# Design review: a minibinder for a DUF1018 domain-containing protein

The target is a DUF1018 domain-containing protein.

Target sequence: MDRILFKQIKIINMATLKKLMTLLSKEGLLEQRADIIKEWTCGRTTSAKELTPAEITAMCFVLEKDSQETLDKKRKRVIAAIFGLFNKMNKPATIEYVKGIACRAAKVDSFNKISSTRLDSLYNAFLTAKKDLEYSKRLVEGYIFEQTNYN

Starting binder sequence: SPEQEEVIRLLRRALRGLREWEEDPADLDKLRTARRFIRRAMRRLRRMPGPPNREVIQALERGYEAINRILN

Predicted structure:
Amino acid sequence: MDRILFKQIKIINMATLKKLMTLLSKEGLLEQRADIIKEWTCGRTTSAKELTPAEITAMCFVLEKDSQETLDKKRKRVIAAIFGLFNKMNKPATIEYVKGIACRAAKVDSFNKISSTRLDSLYNAFLTAKKDLEYSKRLVEGYIFEQTNYN
Amino acid sequence: SPEQEEVIRLLRRALRGLREWEEDPADLDKLRTARRFIRRAMRRLRRMPGPPNREVIQALERGYEAINRILN
């Protein structure tokens, strides 16, 4: 039992069971809640109704921290995917420039306001765009070569 | 054939726009220009007889859609 975590809970505003269920749903963990509750209670219960207020608050705190770390990972991979589009740049792109590209594609004013779902969509869009543009250029160059009788 | 020469001209302009965009990706006008020439080239290619137009048209469609994912 982590007594430091319980002391931190007393400083933090108490959480509700509704908030815990919302966080579990948001992380895609709702169907696993019985196992998660059993683990957190060291086998005492599988029922969310039997959680103490301190247990509910601790679980919410950890889930919110993990959600933020997951969001940061999604942000980083979108940035990396956009950097990958520009392998031939004559000058290095800045991270602010790359964030600007993501903001325009997501139609928002701020990179940090792009939702988790939009970040996933953007990541896939930029990965597929890179592959499709490379394929398209290669096929078009071959067509031009053949039609001009370059040899 | 004058029709084939025009298609080649449009495709070369599209490739130029893509290369200029790749060298300065903040210049979205270069990407919009490439998209416009791709669309015009596809339209002309669909009207031309002969093989192997399906593969080139498909490649242009994929490139067009890829540009739209970046711009939209």

All structures and outcomes here are computed from models of the binding interface, and none is measured.

## Round 1: D27A

D27A makes no appreciable difference to the prediction. Binder loop residue Asp27 only grazes target Tyr97, as does alanine, so the carboxylate appears to contribute little. Binder Asn53 picks up a contact with target Tyr143, but the starting design remains the current lead.

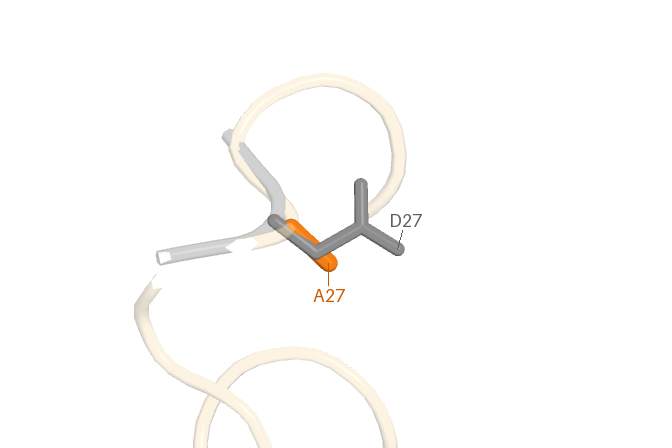
D27A, with the old side chain gray and the new one orange; target residues, blue in close-ups, are too distant to appear here. In every panel, a dashed line is a polar contact in that particular model; the text counts only contacts that most of the models share.

## Round 2: V56I

With V56I, the prediction stays level. In the binder's third helix, Val56 rests against target Tyr143, and the longer isoleucine also reaches target Val140. Binder Ala59 loses contact with target Tyr135, possibly offsetting the added packing. The mutation is not kept.

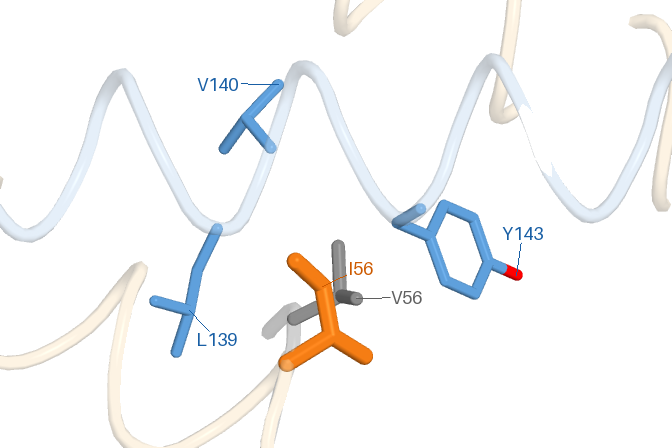
V56I beside target Leu139, Val140 and Tyr143.

## Round 3: V7E+E22H+D24L

V7E+E22H+D24L brings a large predicted loss and is dropped. In the current lead, Glu22 forms a salt bridge with target Lys137, while binder Val7 and Asp24 brush target Tyr143 and Tyr97, respectively. The mutant cannot be placed reliably on the target, so its contacts are unknown. Removing the salt bridge may contribute, but no single mutation can be blamed.

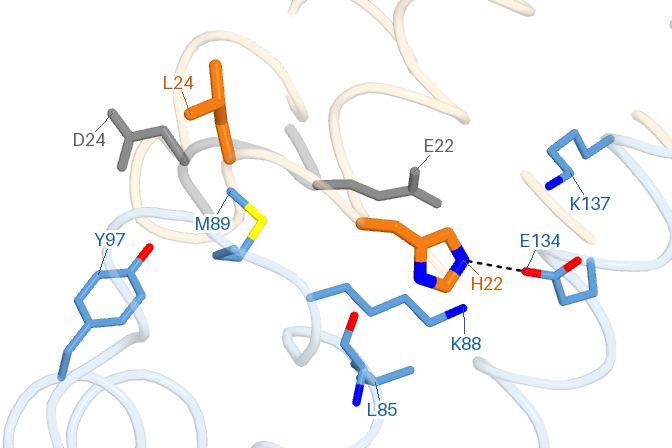
E22H and D24L, with target residues including Met89, Tyr97, Glu134 and Lys137.

## Round 4: L18F+W21F+V56I

L18F+W21F+V56I yields a predicted gain and becomes the current lead. In the binder's first helix, Leu18 contacts target Lys137, whereas Phe18 spans target Leu133, Ser136 and Lys137. Binder position 21 trades target Phe86 for Leu133, and Ile56 again adds target Val140.

Both phenyl rings now meet target Leu133, plausibly shielding it better from water. Since V56I alone is neutral, the aromatic pair is the likelier source of the gain, though neither member is tested separately.

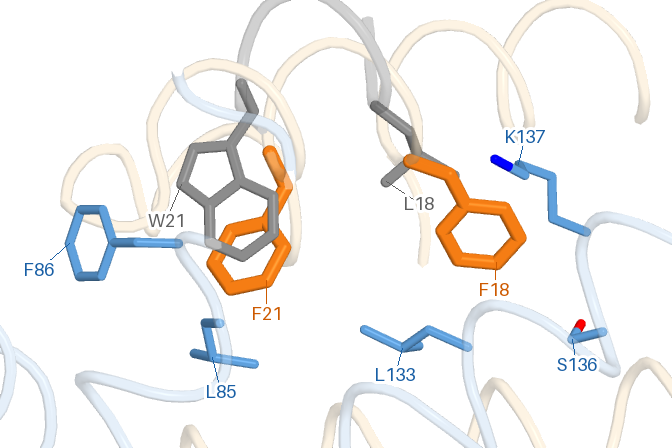
L18F and W21F among target Leu85, Phe86, Leu133, Ser136 and Lys137.

## Round 5: A66V

A66V produces a large predicted loss. Ala66, in the binder's third helix, lies against target Leu133. Valine also reaches target Ala129, but the binder shifts: its Leu15 leaves target Lys137 and Glu141, and its Arg19 loses a salt bridge to that glutamate. A branched side chain probably needs more room than this site offers, and Ala66 stays.

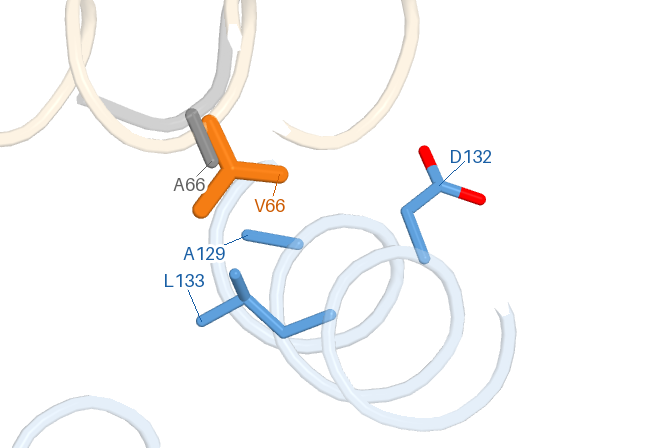
A66V near target Ala129, Asp132 and Leu133, with the old binder overlaid on the new pose.

## Round 6: A26G

A predicted gain follows from A26G, which joins the current lead. Binder loop residue Ala26 contacts target Tyr97 and Ile101, while glycine instead makes a backbone hydrogen bond to target Arg104. Binder Ile56 also reaches target Leu139, and binder Leu71 gains a backbone hydrogen bond to target Lys107. Glycine's small size and backbone freedom may let the loop settle more comfortably.

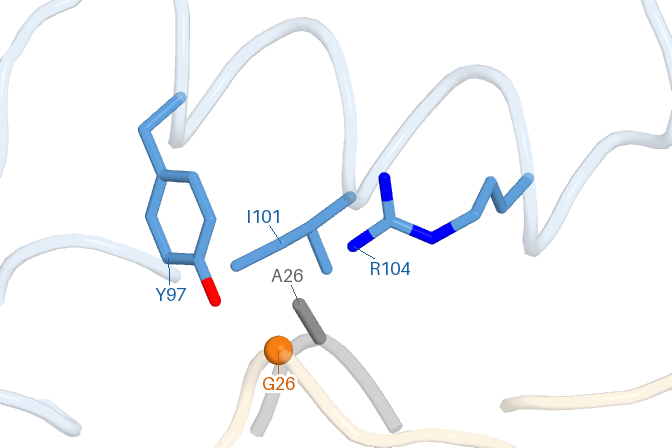
A26G with target Tyr97, Ile101 and Arg104.

## Round 7: L71A

L71A registers a predicted loss and is set aside. Near the end of the binder's third helix, Leu71 bonds through its backbone to target Lys107, but alanine holds no lasting contact. Binder Phe18, Phe21 and Pro25 also lose target Ser136, Leu133 and Leu85, respectively. Alanine has the same backbone groups, so the larger side chain may help to position them.

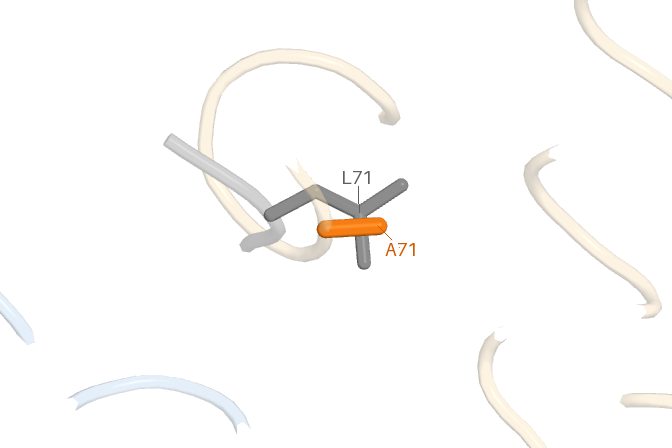
L71A, with no target residue near enough to draw.

## Round 8: I67T

The result of I67T is a predicted loss, so isoleucine stays. Binder Ile67 sits against target Leu133, which threonine scarcely reaches, and binder Phe18 loses target Ser136. A shorter, more polar side chain probably covers this hydrophobic spot less well.

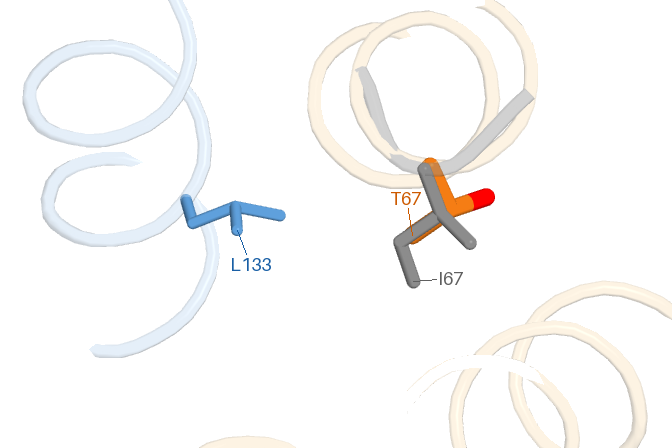
I67T next to target Leu133.

## Round 9: I8L

I8L is neutral in the prediction and is not adopted. From the binder's first helix, both isomers contact target Tyr143, Ile144 and Gln147. This patch seems indifferent to where the side chain branches.

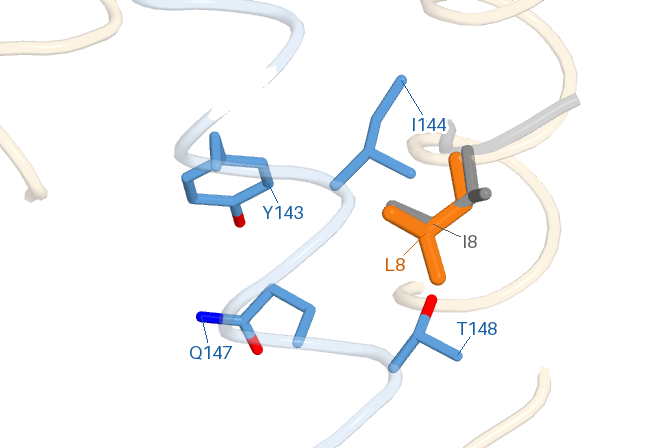
I8L facing target Tyr143, Ile144, Gln147 and Thr148.

## Round 10: R19D+P25N+A59S

Together, R19D+P25N+A59S give a predicted loss. Reversing the charge at binder position 19 moves its salt bridge from target Glu141 to Lys137. Binder Pro25 covers target Leu85 and Phe86, whereas asparagine turns to target Lys91 and Ala93, bonding to the latter's backbone. Binder Ser59 keeps alanine's contacts and adds a hydrogen bond to the backbone of target Ser136.

Binder Phe21 also swaps target Leu133 for Phe86. The new polar contacts may not repay the disturbed hydrophobic packing, but the mutations' effects cannot be separated. None is kept.

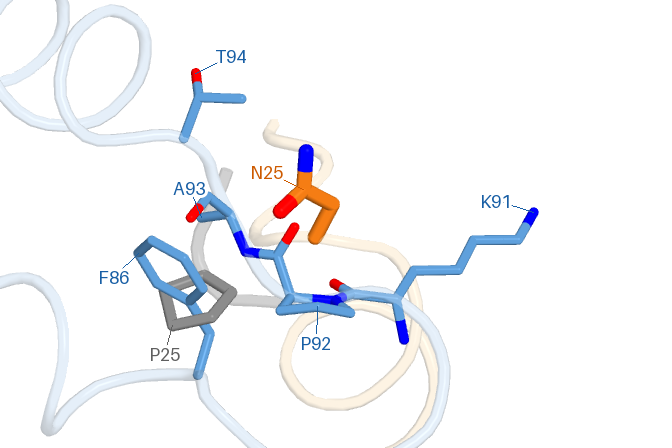
P25N near target Phe86, Lys91 and Ala93, with the old binder overlaid on the new pose.

## Round 11: I56Y

I56Y leads to a large predicted loss and is discarded. Binder Ile56 fits against target Leu139, Val140 and Tyr143. Tyrosine gains a hydrogen bond to target Glu146 but gives up Val140, while binder Gln4 and Ile8 lose their contacts with target Tyr143. The ring is probably too bulky to preserve the local packing.

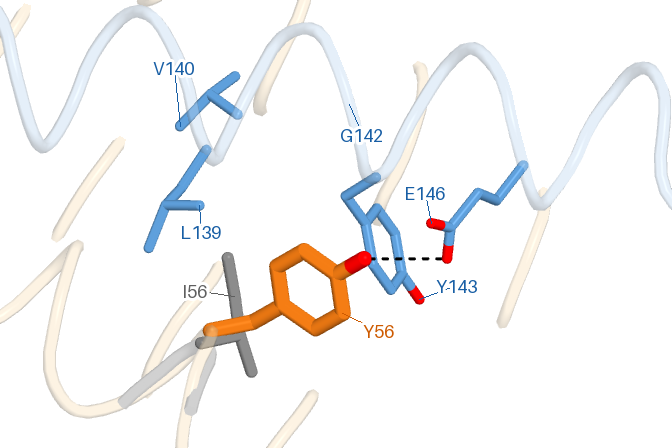
I56Y among target Leu139, Val140, Tyr143 and Glu146.

## Round 12: L71F

L71F delivers a predicted gain and enters the current lead. Binder Phe71 makes the same backbone hydrogen bond to target Lys107 as leucine, so its own contacts do not explain the result. The benefit may be indirect: binder Phe21 and Pro25 now reach target Met89, and binder Glu23 forms a salt bridge with target Lys91, although binder Ile70 loses target Ala125.

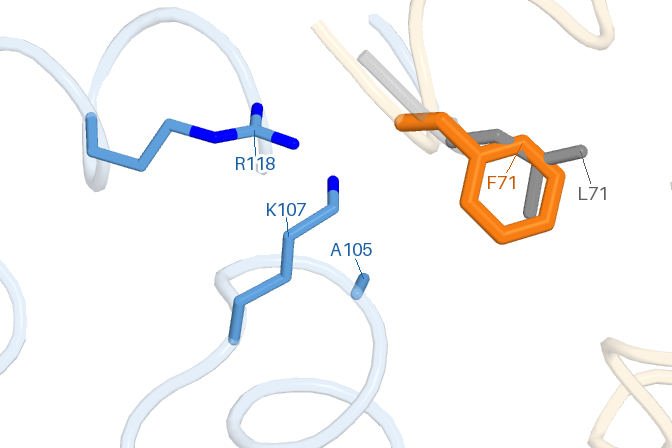
L71F with target Ala105, Lys107 and Arg118.

## Round 13: D24V

For D24V, the outcome is a predicted loss. In the current lead, loop residue Asp24 hydrogen-bonds to target Tyr97. Valine's side chain cannot do so and only skims that residue. Binder Glu23 also loses its salt bridge to target Lys91, and binder Phe21 leaves target Leu133, suggesting that the aspartate helps hold this region in place. Asp24 is retained.

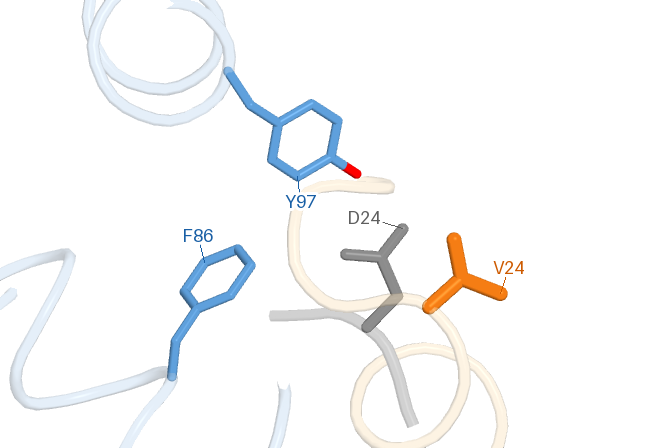
D24V beside target Phe86 and Tyr97.

## Round 14: G26D

G26D incurs a large predicted loss, and glycine stays. Binder Asp26 keeps the backbone bond to target Arg104, adds a salt bridge to it and engages target Tyr97. However, binder Leu15, Phe18 and Phe21 lose target Ile144, Ser136 and Leu133, respectively. Accommodating a side chain here may compromise the wider fit, consistent with glycine also outperforming alanine.

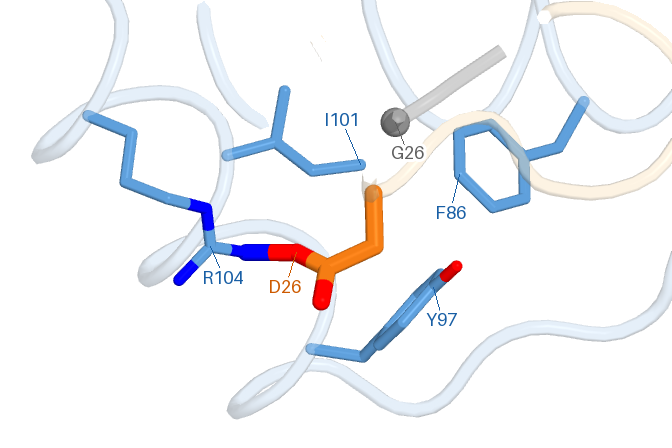
G26D with target Phe86, Tyr97, Ile101 and Arg104.

## Round 15: A59L

A59L comes out as a predicted loss and is not carried forward. Binder Ala59 touches target Leu139 and makes a backbone hydrogen bond to target Ser136; leucine keeps only the former contact. Nearby, binder Glu55 loses target Leu139 and binder Ile56 loses target Val140. The extra bulk probably holds the third helix away from the target.

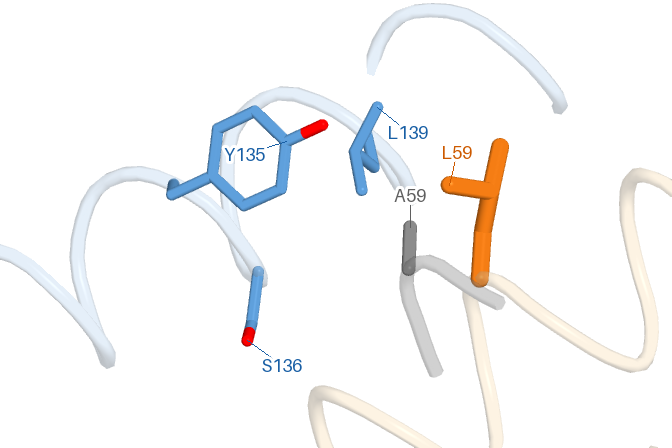
A59L against target Tyr135, Ser136 and Leu139.

## Round 16: I8M

I8M brings neither a predicted gain nor a loss. Like binder Ile8, methionine contacts target Tyr143, Ile144 and Gln147, again suggesting a tolerant site. Binder Arg12 and Leu15 lose target Ile144 at no evident cost. The current lead keeps isoleucine.

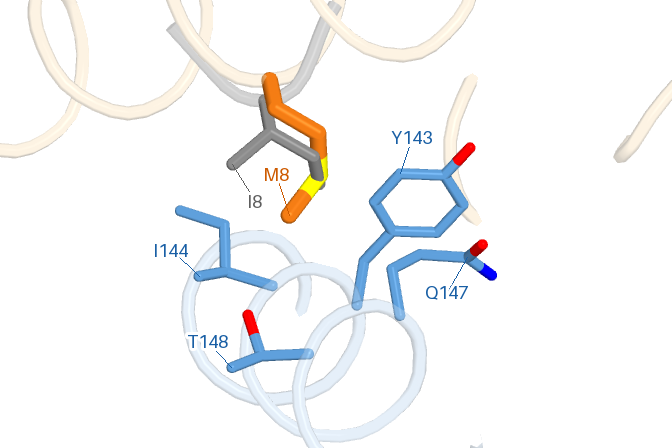
I8M facing target Tyr143, Ile144, Gln147 and Thr148.

## Round 17: E23Q+L31H+I70V

E23Q+L31H+I70V results in a predicted loss and is dropped. Neutral binder Gln23 forfeits the salt bridge to target Lys91. Binder Leu31 is marginally in contact with target Leu133, whereas histidine meets target Thr128 and Ala129 and hydrogen-bonds to target Asp132. Binder Val70 loses isoleucine's packing with target Phe126 and its backbone bond to target Arg118.

The binder shifts, and its Phe18 leaves target Leu133. Any of the three mutations could drive this rearrangement.

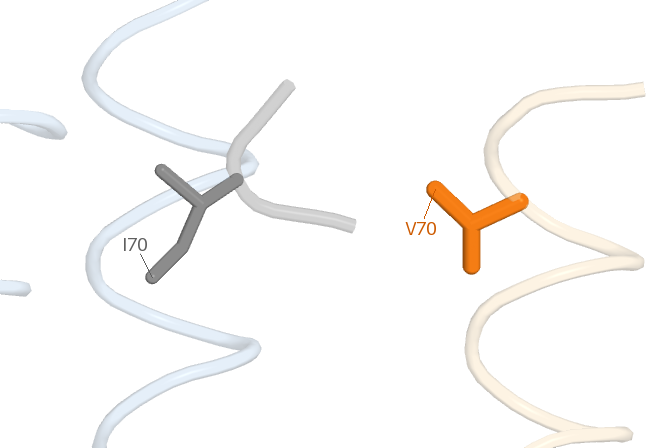
I70V, with the old binder overlaid on the new pose and no target residue close enough to show.

## Round 18: Q4D+F18Y+N68E

Q4D+F18Y+N68E leaves the prediction essentially unchanged and is not adopted. Binder Asp4 loses glutamine's hydrogen bond and packing with target Gln147. Binder Tyr18 preserves the phenyl ring's contacts and adds a hydrogen bond to target Ser136, while binder position 68 has no persistent contact either way. The effects may cancel, or each may be small.

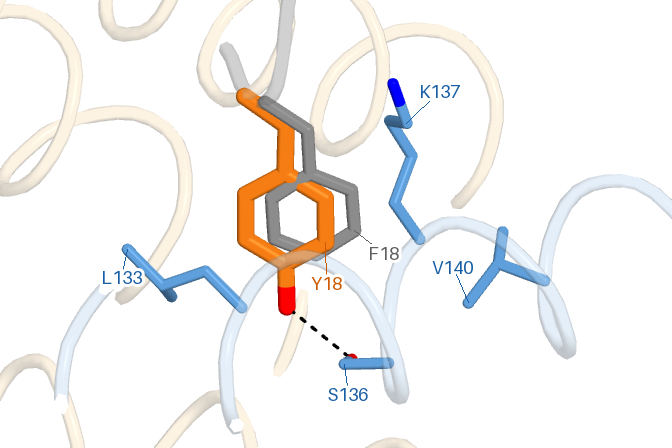
F18Y with target Leu133, Ser136, Lys137 and Val140.

## Round 19: R32M

The prediction holds steady with R32M. Arg32, in the binder's second helix, is at the edge of contact with target Arg104, and methionine finds no stable partner. Binder Phe21 loses target Leu85 and Met89, and binder Glu23 loses target Lys91, so those contacts may be dispensable. The current lead stands.

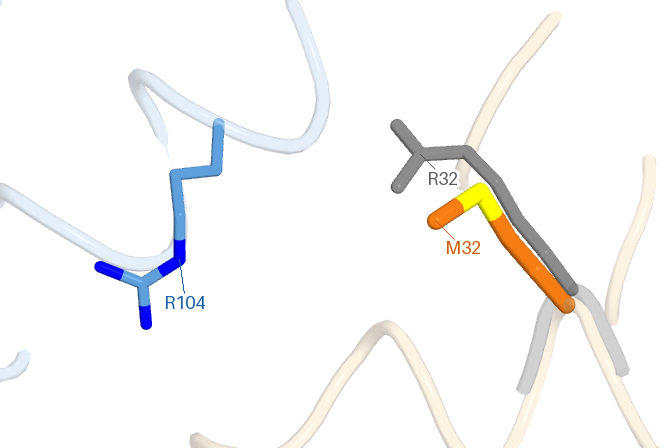
R32M near target Arg104.

## The resulting design

The best design is the lead from round 12, carrying L18F+W21F+A26G+V56I+L71F. It shows a large predicted gain over the start, and its interface is modelled with confidence.

Final binder sequence: SPEQEEVIRLLRRALRGFREFEEDPGDLDKLRTARRFIRRAMRRLRRMPGPPNREIIQALERGYEAINRIFN

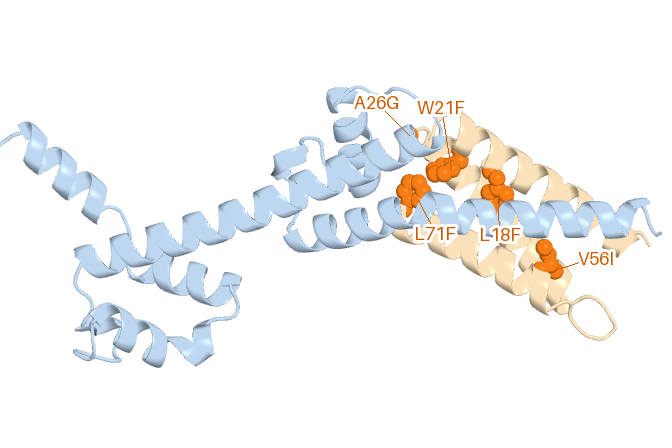
The final complex, with the target pale blue, the binder pale orange and side chains that differ from the start as orange spheres.

## What this target wants from a binder

The predictions favor hydrophobic coverage of the target's helical surface from Leu133 to Ile144. Binder Phe18, Phe21, Ala66 and Ile67 surround target Leu133, while binder Ile8, Leu11, Leu15 and Ile56 cover the patch formed by target Val140, Tyr143 and Ile144. On the binder, aromatic rings appear to suit positions 18 and 21, position 8 accepts isoleucine, leucine or methionine, and position 56 takes valine or isoleucine. At position 71, phenylalanine is favored over leucine, and leucine over alanine.

In the binder's loop, the models prefer Gly26 beside target Arg104 and Asp24 bonded to target Tyr97. Binder Pro25 and Ile70 supply packing against target Phe86 and Phe126, respectively, though neither is tested alone. The modelled interface also pairs binder Arg19 with target Glu141, binder Glu22 with target Lys137, and binder Arg62 and Arg69 with target Asp132; the individual value of these salt bridges is unknown.

The predictions argue against larger hydrophobic residues in place of binder Ala59 and Ala66, tyrosine at 56, a side chain at 26 and a small polar residue at 67. They favor preserving the overall fit above adding a local hydrogen bond or salt bridge that costs packing elsewhere.